Engineer: The target is a cupin type-2 domain-containing protein from unclassified Desulfobacteraceae: MEKISISENFRTFDKYWQSKVVSRLNNQSVKLVKLRGEFDWHHHQSEDELYLVLKGKLTLRFRNKTIELNEGEFSVISKGTEHQIIASDEVQLMGIEPQSTLNSTAEESKPDPAASTAAKGGK

The starting design is a 69-residue minibinder: QSFTPNYVAYMQFKMFERLLKKHGGDYKKAFEELKKKGKAAGAEDVFSKAIRYMKRKYPKEIEKVLRQQ

The two are predicted to dock like this:
Amino acid sequence: MEKISISENFRTFDKYWQSKVVSRLNNQSVKLVKLRGEFDWHHHQSEDELYLVLKGKLTLRFRNKTIELNEGEFSVISKGTEHQIIASDEVQLMGIEPQSTLNSTAEESKPDPAASTAAKGGK
Amino acid sequence: QSFTPNYVAYMQFKMFERLLKKHGGDYKKAFEELKKKGKAAGAEDVFSKAIRYMKRKYPKEIEKVLRQQ
């Protein structure tokens, strides 16, 4: 068992929109990611996701409402819920979501209509 | 998996298709808007991977756009 420093891990990468898995518990991955700009409307068919803001302000748009997450705040986005992600400036985020083992490998080898096929790929 | 390079690039490709519809099928306008968004987001390398998806589905049109760069 090891201590995980969030701040030290964020110093190990500079790219946006590319998560780093820093730990696992049960079948969940704990990921760190830097975000800026926007990520278009999507949903995850098979899994809930937790987004915890570590730095900055994250806007989550849903079809019927918008929420803003500040540092130290999180939201759990239920499976099947369409959402858009907006970060007007840099956001440092912790994500927690189930591991996707076999289907993740297959997805990397071809275009993934992920939002529409998450139920098939995510089991 | 959220925020893997391939997943993000695929979602950028899907945004390109939405921008195509927005611009009435104008490949150059859709490409330039997506490129501008990717640069503003600091995500140019993900945009480069998204070009692979665009070329796979729209090979002639994307080749034409790239020659005009």

How does it sit?

Analyst: All structures and outcomes here are computed predictions, untested by experiment. The binder's opening loop lies against the target's strands, where binder F3 packs among target W17, V33, L35, F39, Y51 and I85. Helix 1 runs along target F39 and D40, while helices 2 and 3 reach target R36 and K15, respectively.

Engineer: Binder A40 hydrogen-bonds through its backbone to target R36. Does A40D improve or spoil binding?

Analyst: Neither, in the predictions, so the start remains the working design. The aspartate only grazes R36.

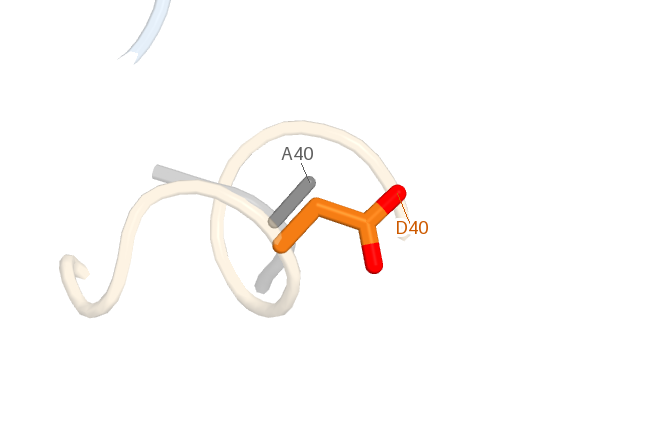
A40D is shown without target neighbours, in a scheme of gray for old side chains, orange for new and blue for target residues. Throughout, dashed lines are the polar contacts of just the one model drawn; a bond that most other predictions lack is treated as absent in the text.

Engineer: Binder N6 brushes target E108, and binder V8 rests on target W17 and F39. Say whether N6R/V8Y hurts or helps.

Analyst: Neither, as modelled. The tyrosine adds a hydrogen bond to W17, but the pose shifts and binder M11 leaves target H42, perhaps cancelling the gain. The arginine finds no steady partner.

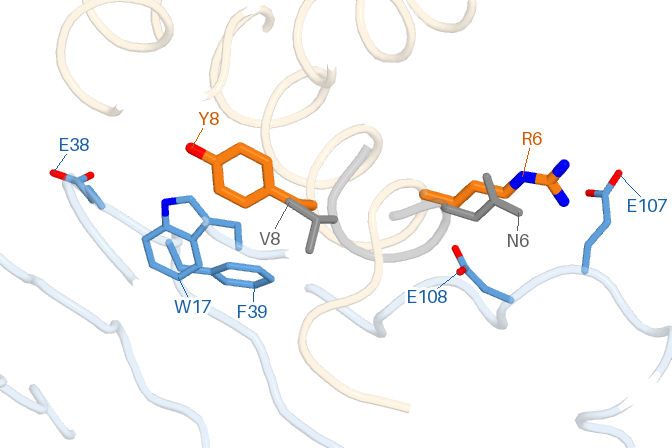
N6R/V8Y is shown with target W17, F39 and E108.

Engineer: Binder A41 grazes target Y16, W17, R36 and G37, while binder I51 has no steady contact. Summarise the consequence of A41S/I51L.

Analyst: Predicted binding is unaltered. The serine hydrogen-bonds to R36's backbone, possibly just replacing a bond to water, and the leucine stays off the target.

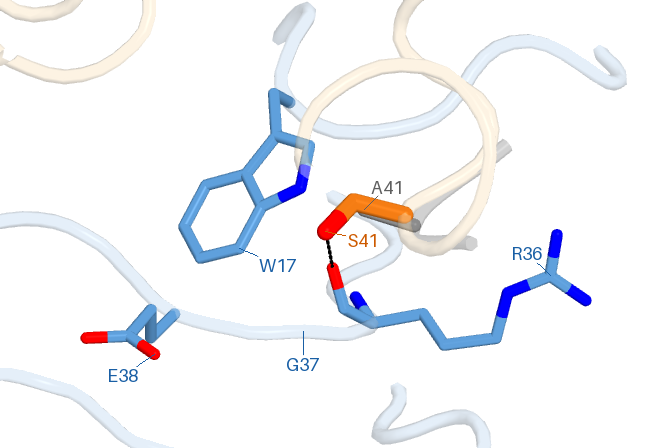
A41S is shown with target W17, R36 and G37.

Engineer: Binder Y53, in helix 3, has no steady contact. True or false: Y53F would favor binding.

Analyst: False; computed binding is about the same. The phenylalanine settles against target P111, apparently adding little.

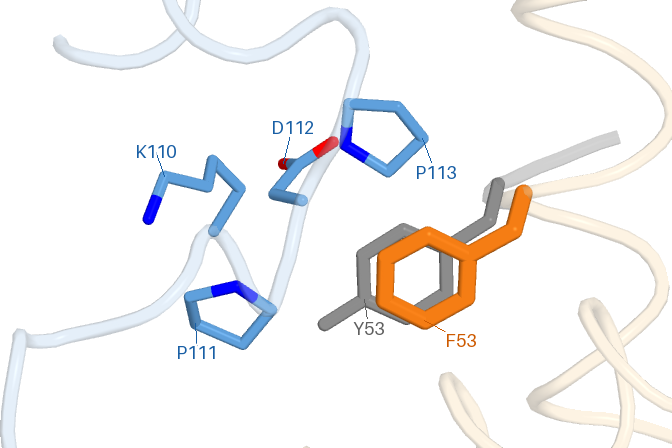
Y53F is shown with target K110 through P113.

Engineer: Binder S2 hydrogen-bonds to target K31, H44, E49 and E97, and binder A41 has only its light contacts. Would S2D/A41L be preferred?

Analyst: No, the working design is predicted to bind better. The variant has no reliable pose. Aspartate beside two glutamates may be repelled, though the leucine could also be responsible.

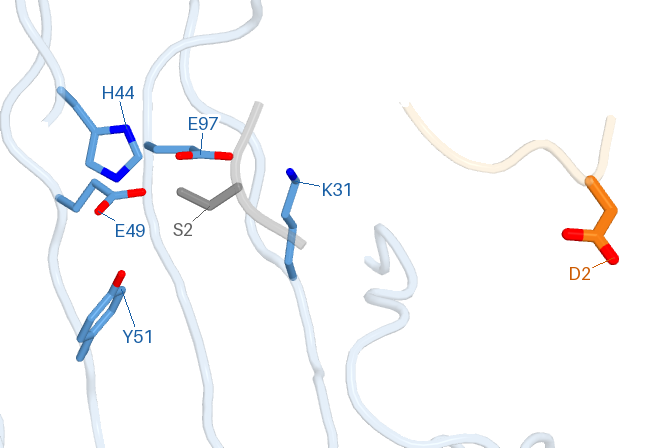
S2D is laid onto the earlier pose beside target K31, H44, E49 and E97.

Engineer: Binder F3 fills its hydrophobic pocket, and binder Y7 lies against target F39 and H44. What's the verdict on F3S/Y7S?

Analyst: Unfavorable: weaker predicted binding. This variant cannot be placed confidently either, probably because serines cannot replace the rings' packing. The two swaps' effects are inseparable here.

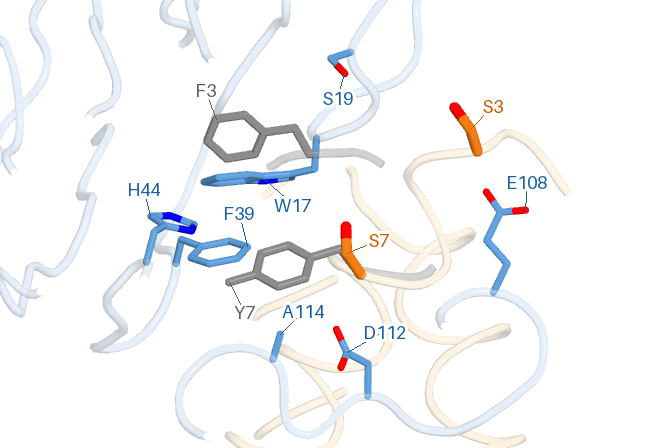
F3S/Y7S is laid onto the earlier pose beside target W17, F39 and H44.

Engineer: Binder M11, in helix 1, touches target F39 and H42. Does M11N improve or spoil binding?

Analyst: It improves predicted binding and joins the working design. In a shifted pose, asparagine packs against target F39 and D40 and hydrogen-bonds to D40's backbone. A short amide seems to suit that loop.

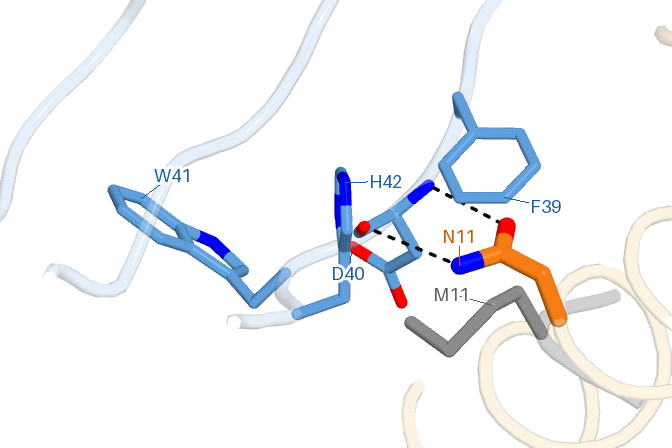
M11N is shown with target F39 through H42.

Engineer: Binder Q1 now only brushes target E97 and T101. Say whether Q1I hurts or helps.

Analyst: It helps, as modelled, and is kept. Isoleucine packs against target E49, Y51 and G95 while its backbone bonds to target S19 and E49, suggesting that a nonpolar side chain seats the terminus better. The pose shifts too, bringing binder K37 against target E38 and pairing binder R56 with target D112.

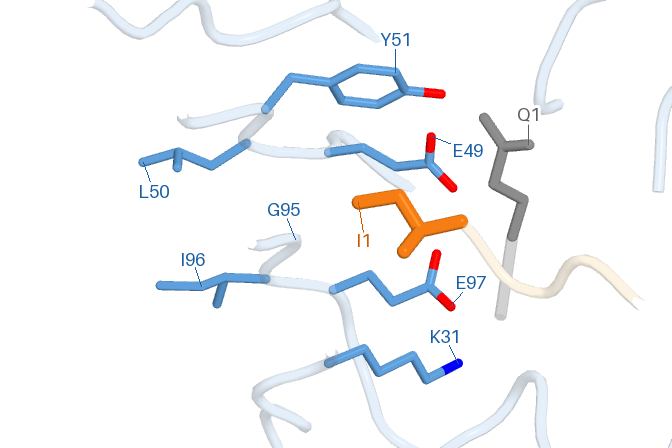
Q1I is shown with target E49, Y51, G95 and E97.

Engineer: Binder N11 holds target F39 and D40, and binder K37 forms a salt bridge with target E38. Summarise the consequence of N11Q/K37E.

Analyst: Predicted binding is greatly reduced, with no trustworthy pose. The longer amide may miss its backbone partner, and the glutamate may repel E38, but this pair cannot separate those causes.

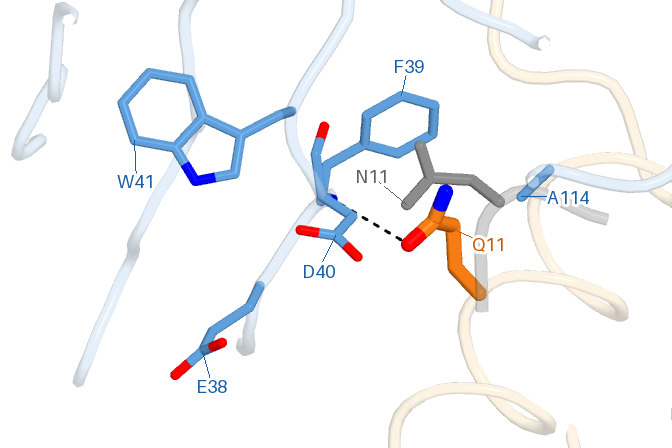
N11Q is shown with target E38 through W41.

Engineer: Binder Q12 currently has no steady contact. True or false: Q12Y would favor binding.

Analyst: True in the predictions, so it is carried forward. The pose shifts, the tyrosine only grazes target E38, and binder R56 loses its salt bridge. These contacts don't explain the gain.

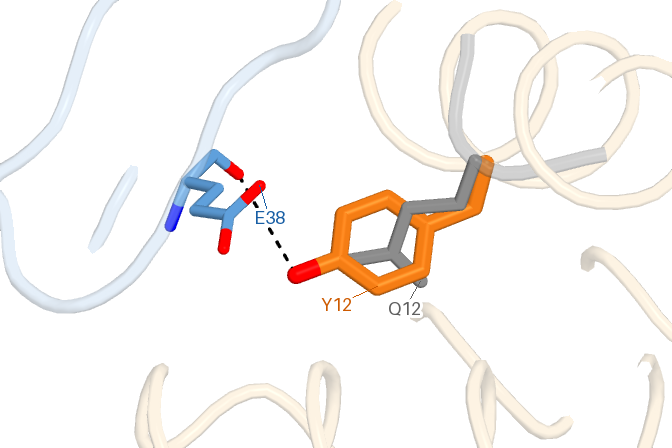
Q12Y is shown with target E38.

Engineer: Binder A40 has its backbone bond to target R36, and binder A43 skims target W17. Would A40Q/A43V be preferred?

Analyst: Yes, it is expected to bind better, and both swaps stay. As the pose shifts, glutamine retains the backbone bond and valine packs against W17. Covering that ring plausibly helps, though neither swap can be credited alone.

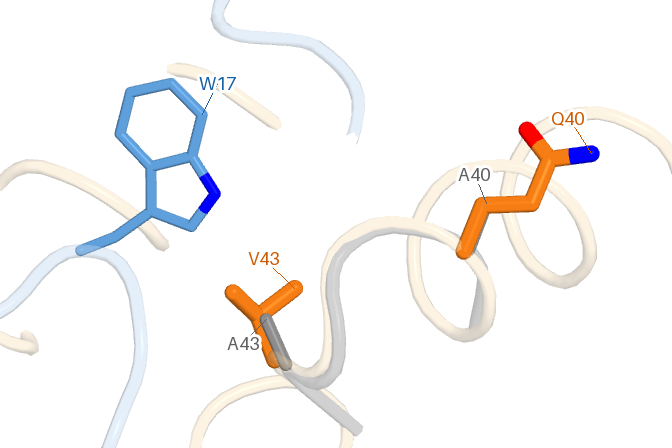
A40Q/A43V is shown with target W17.

Engineer: Binder V43 now rests on target W17. What's the verdict on V43N?

Analyst: Unfavorable: much weaker predicted binding. Asparagine merely brushes target Y16, W17 and R36. Binder Q40 loses its bond to R36, and binder Y12 loses one it had acquired with target E38's backbone. The tryptophan probably needs a nonpolar neighbour here.

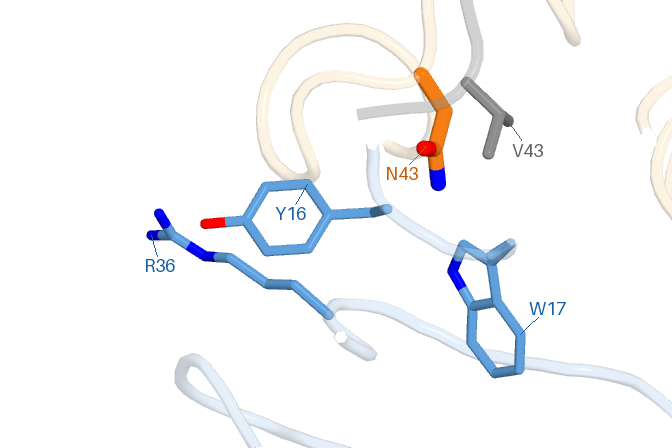
V43N is shown with target Y16, W17 and R36.

Engineer: Binder K37, in helix 2, lies against target E38 and pairs with its charge. Does K37E alone improve or spoil binding?

Analyst: It badly spoils predicted binding. The glutamate bonds to E38's backbone, but like charges now sit together and the pose shifts. Trading attraction for repulsion is the likely cost.

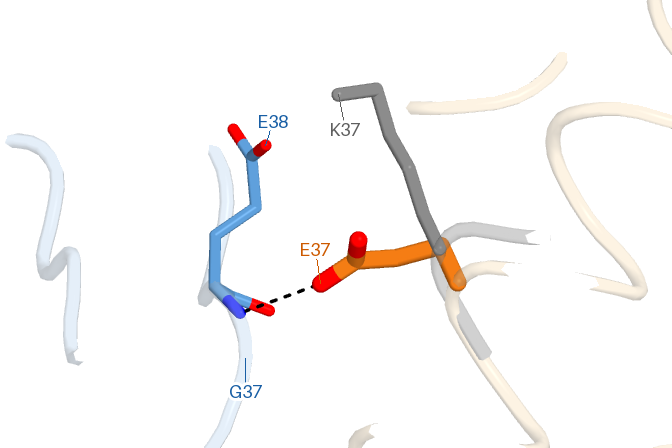
K37E is shown with target G37 and E38.

Engineer: In the working design, binder R56 again forms a salt bridge with target D112. Say whether R56K hurts or helps.

Analyst: Neither, as computed, so arginine stays. Lysine makes no lasting contact, which suggests the bridge is dispensable.

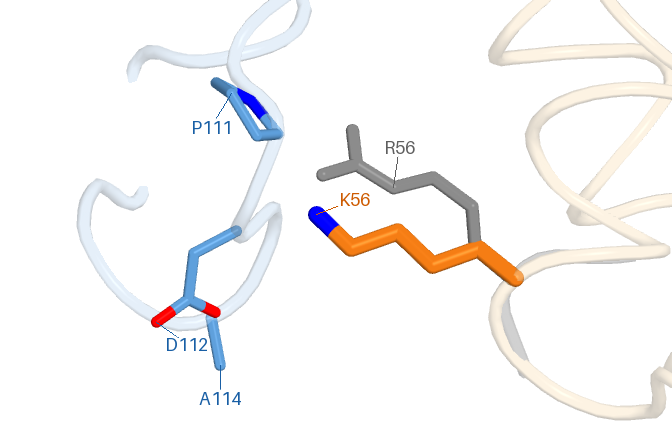
R56K is shown with target P111, D112 and A114.

Engineer: Binder P5 grazes target Q18, and binder K37 still holds target E38. Summarise the consequence of P5L/K37R.

Analyst: Modelled binding is greatly reduced. Leucine has no steady contact, and arginine keeps the salt bridge without the packing. Either proline's rigidity or lysine's fit could be what is missed.

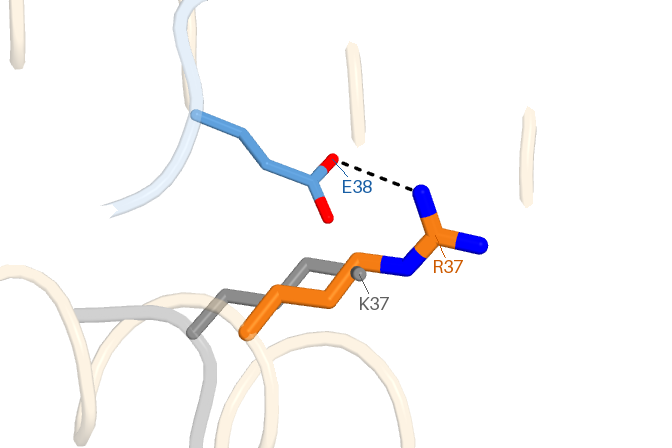
K37R is shown with target E38.

Engineer: Binder I1 packs against target K31, E49, Y51 and G95. True or false: I1M would favor binding.

Analyst: False; predicted binding hardly changes, so isoleucine stays. In a shifted pose, methionine keeps the backbone bonds and meets target V33, Y51, L93 and G95. The site seems to accept either nonpolar shape.

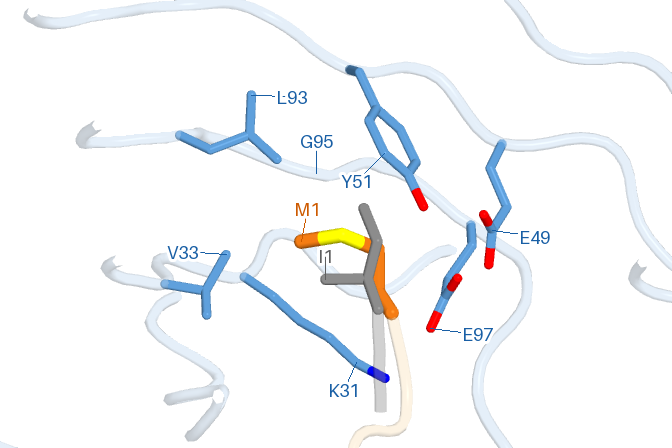
I1M is shown with target V33, Y51, L93 and G95.

Engineer: Binder K57, in helix 3, has no steady contact. Would K57R be preferred?

Analyst: No; neither is expected to bind better. Arginine also finds no partner, which probably explains the indifference.

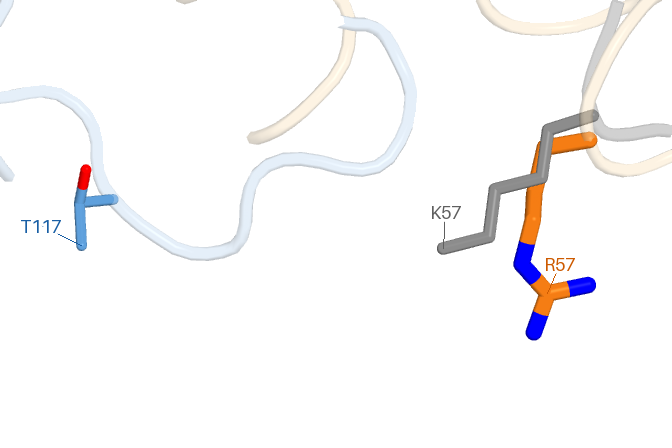
K57R is shown with target T117.

Engineer: Binder T4 brushes target W17, while binder N11 packs against target F39 and D40 and bonds to D40's backbone. What's the verdict on T4N/N11Q?

Analyst: Unfavorable: far weaker predicted binding. The new asparagine still brushes W17, but the glutamine retains only F39. Losing D40 is the likelier cause, although N11Q never appears alone.

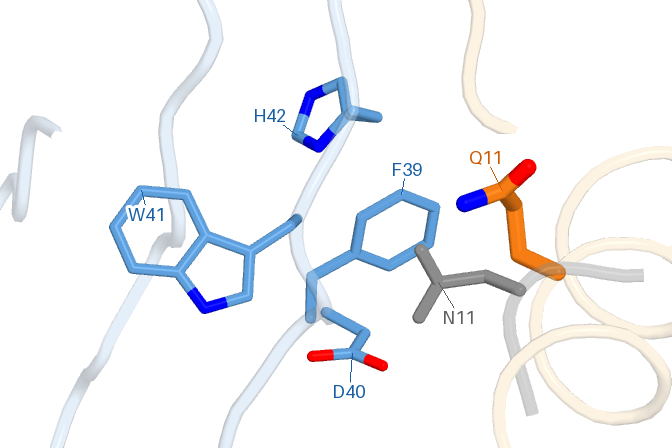
N11Q is shown with target F39 through H42.

Engineer: Which design comes out best?

Analyst: The one carrying Q1I/M11N/Q12Y/A40Q/A43V, with a confidently modelled interface and far better predicted binding than the start: ISFTPNYVAYNYFKMFERLLKKHGGDYKKAFEELKKKGKQAGVEDVFSKAIRYMKRKYPKEIEKVLRQQ

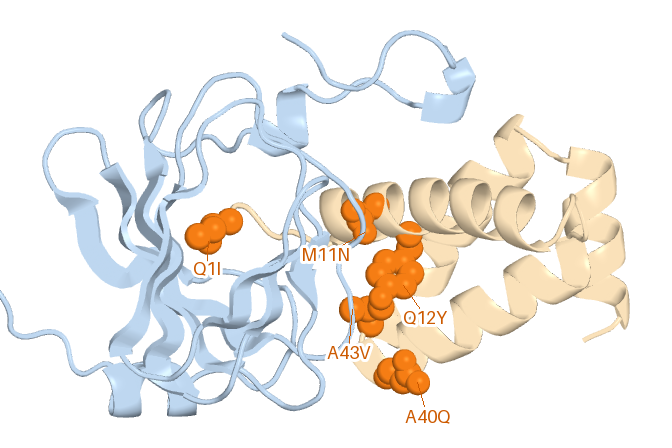
The final complex has the target in pale blue, the binder in pale orange and the changed side chains as orange spheres.

Engineer: What does this target want from a binder?

Analyst: The predictions favor an opening loop with isoleucine or methionine at position 1, a hydrogen-bonding serine at 2 and an aromatic ring at 3 in the hydrophobic pocket. Along helix 1, they favor binder Y7 on target F39, a short amide at 11 for target D40's backbone, and tyrosine at 12 near target E38. Farther on, they favor lysine at 37 against E38 and a nonpolar valine at 43 against target W17.

They disfavor an acid at binder position 37 and asparagine at 43. From paired swaps only, they also argue against stripping the rings at 3 and 7, lengthening the amide at 11, S2D/A41L and P5L/K37R. Conservative swaps at 53, 56 and 57 make little predicted difference.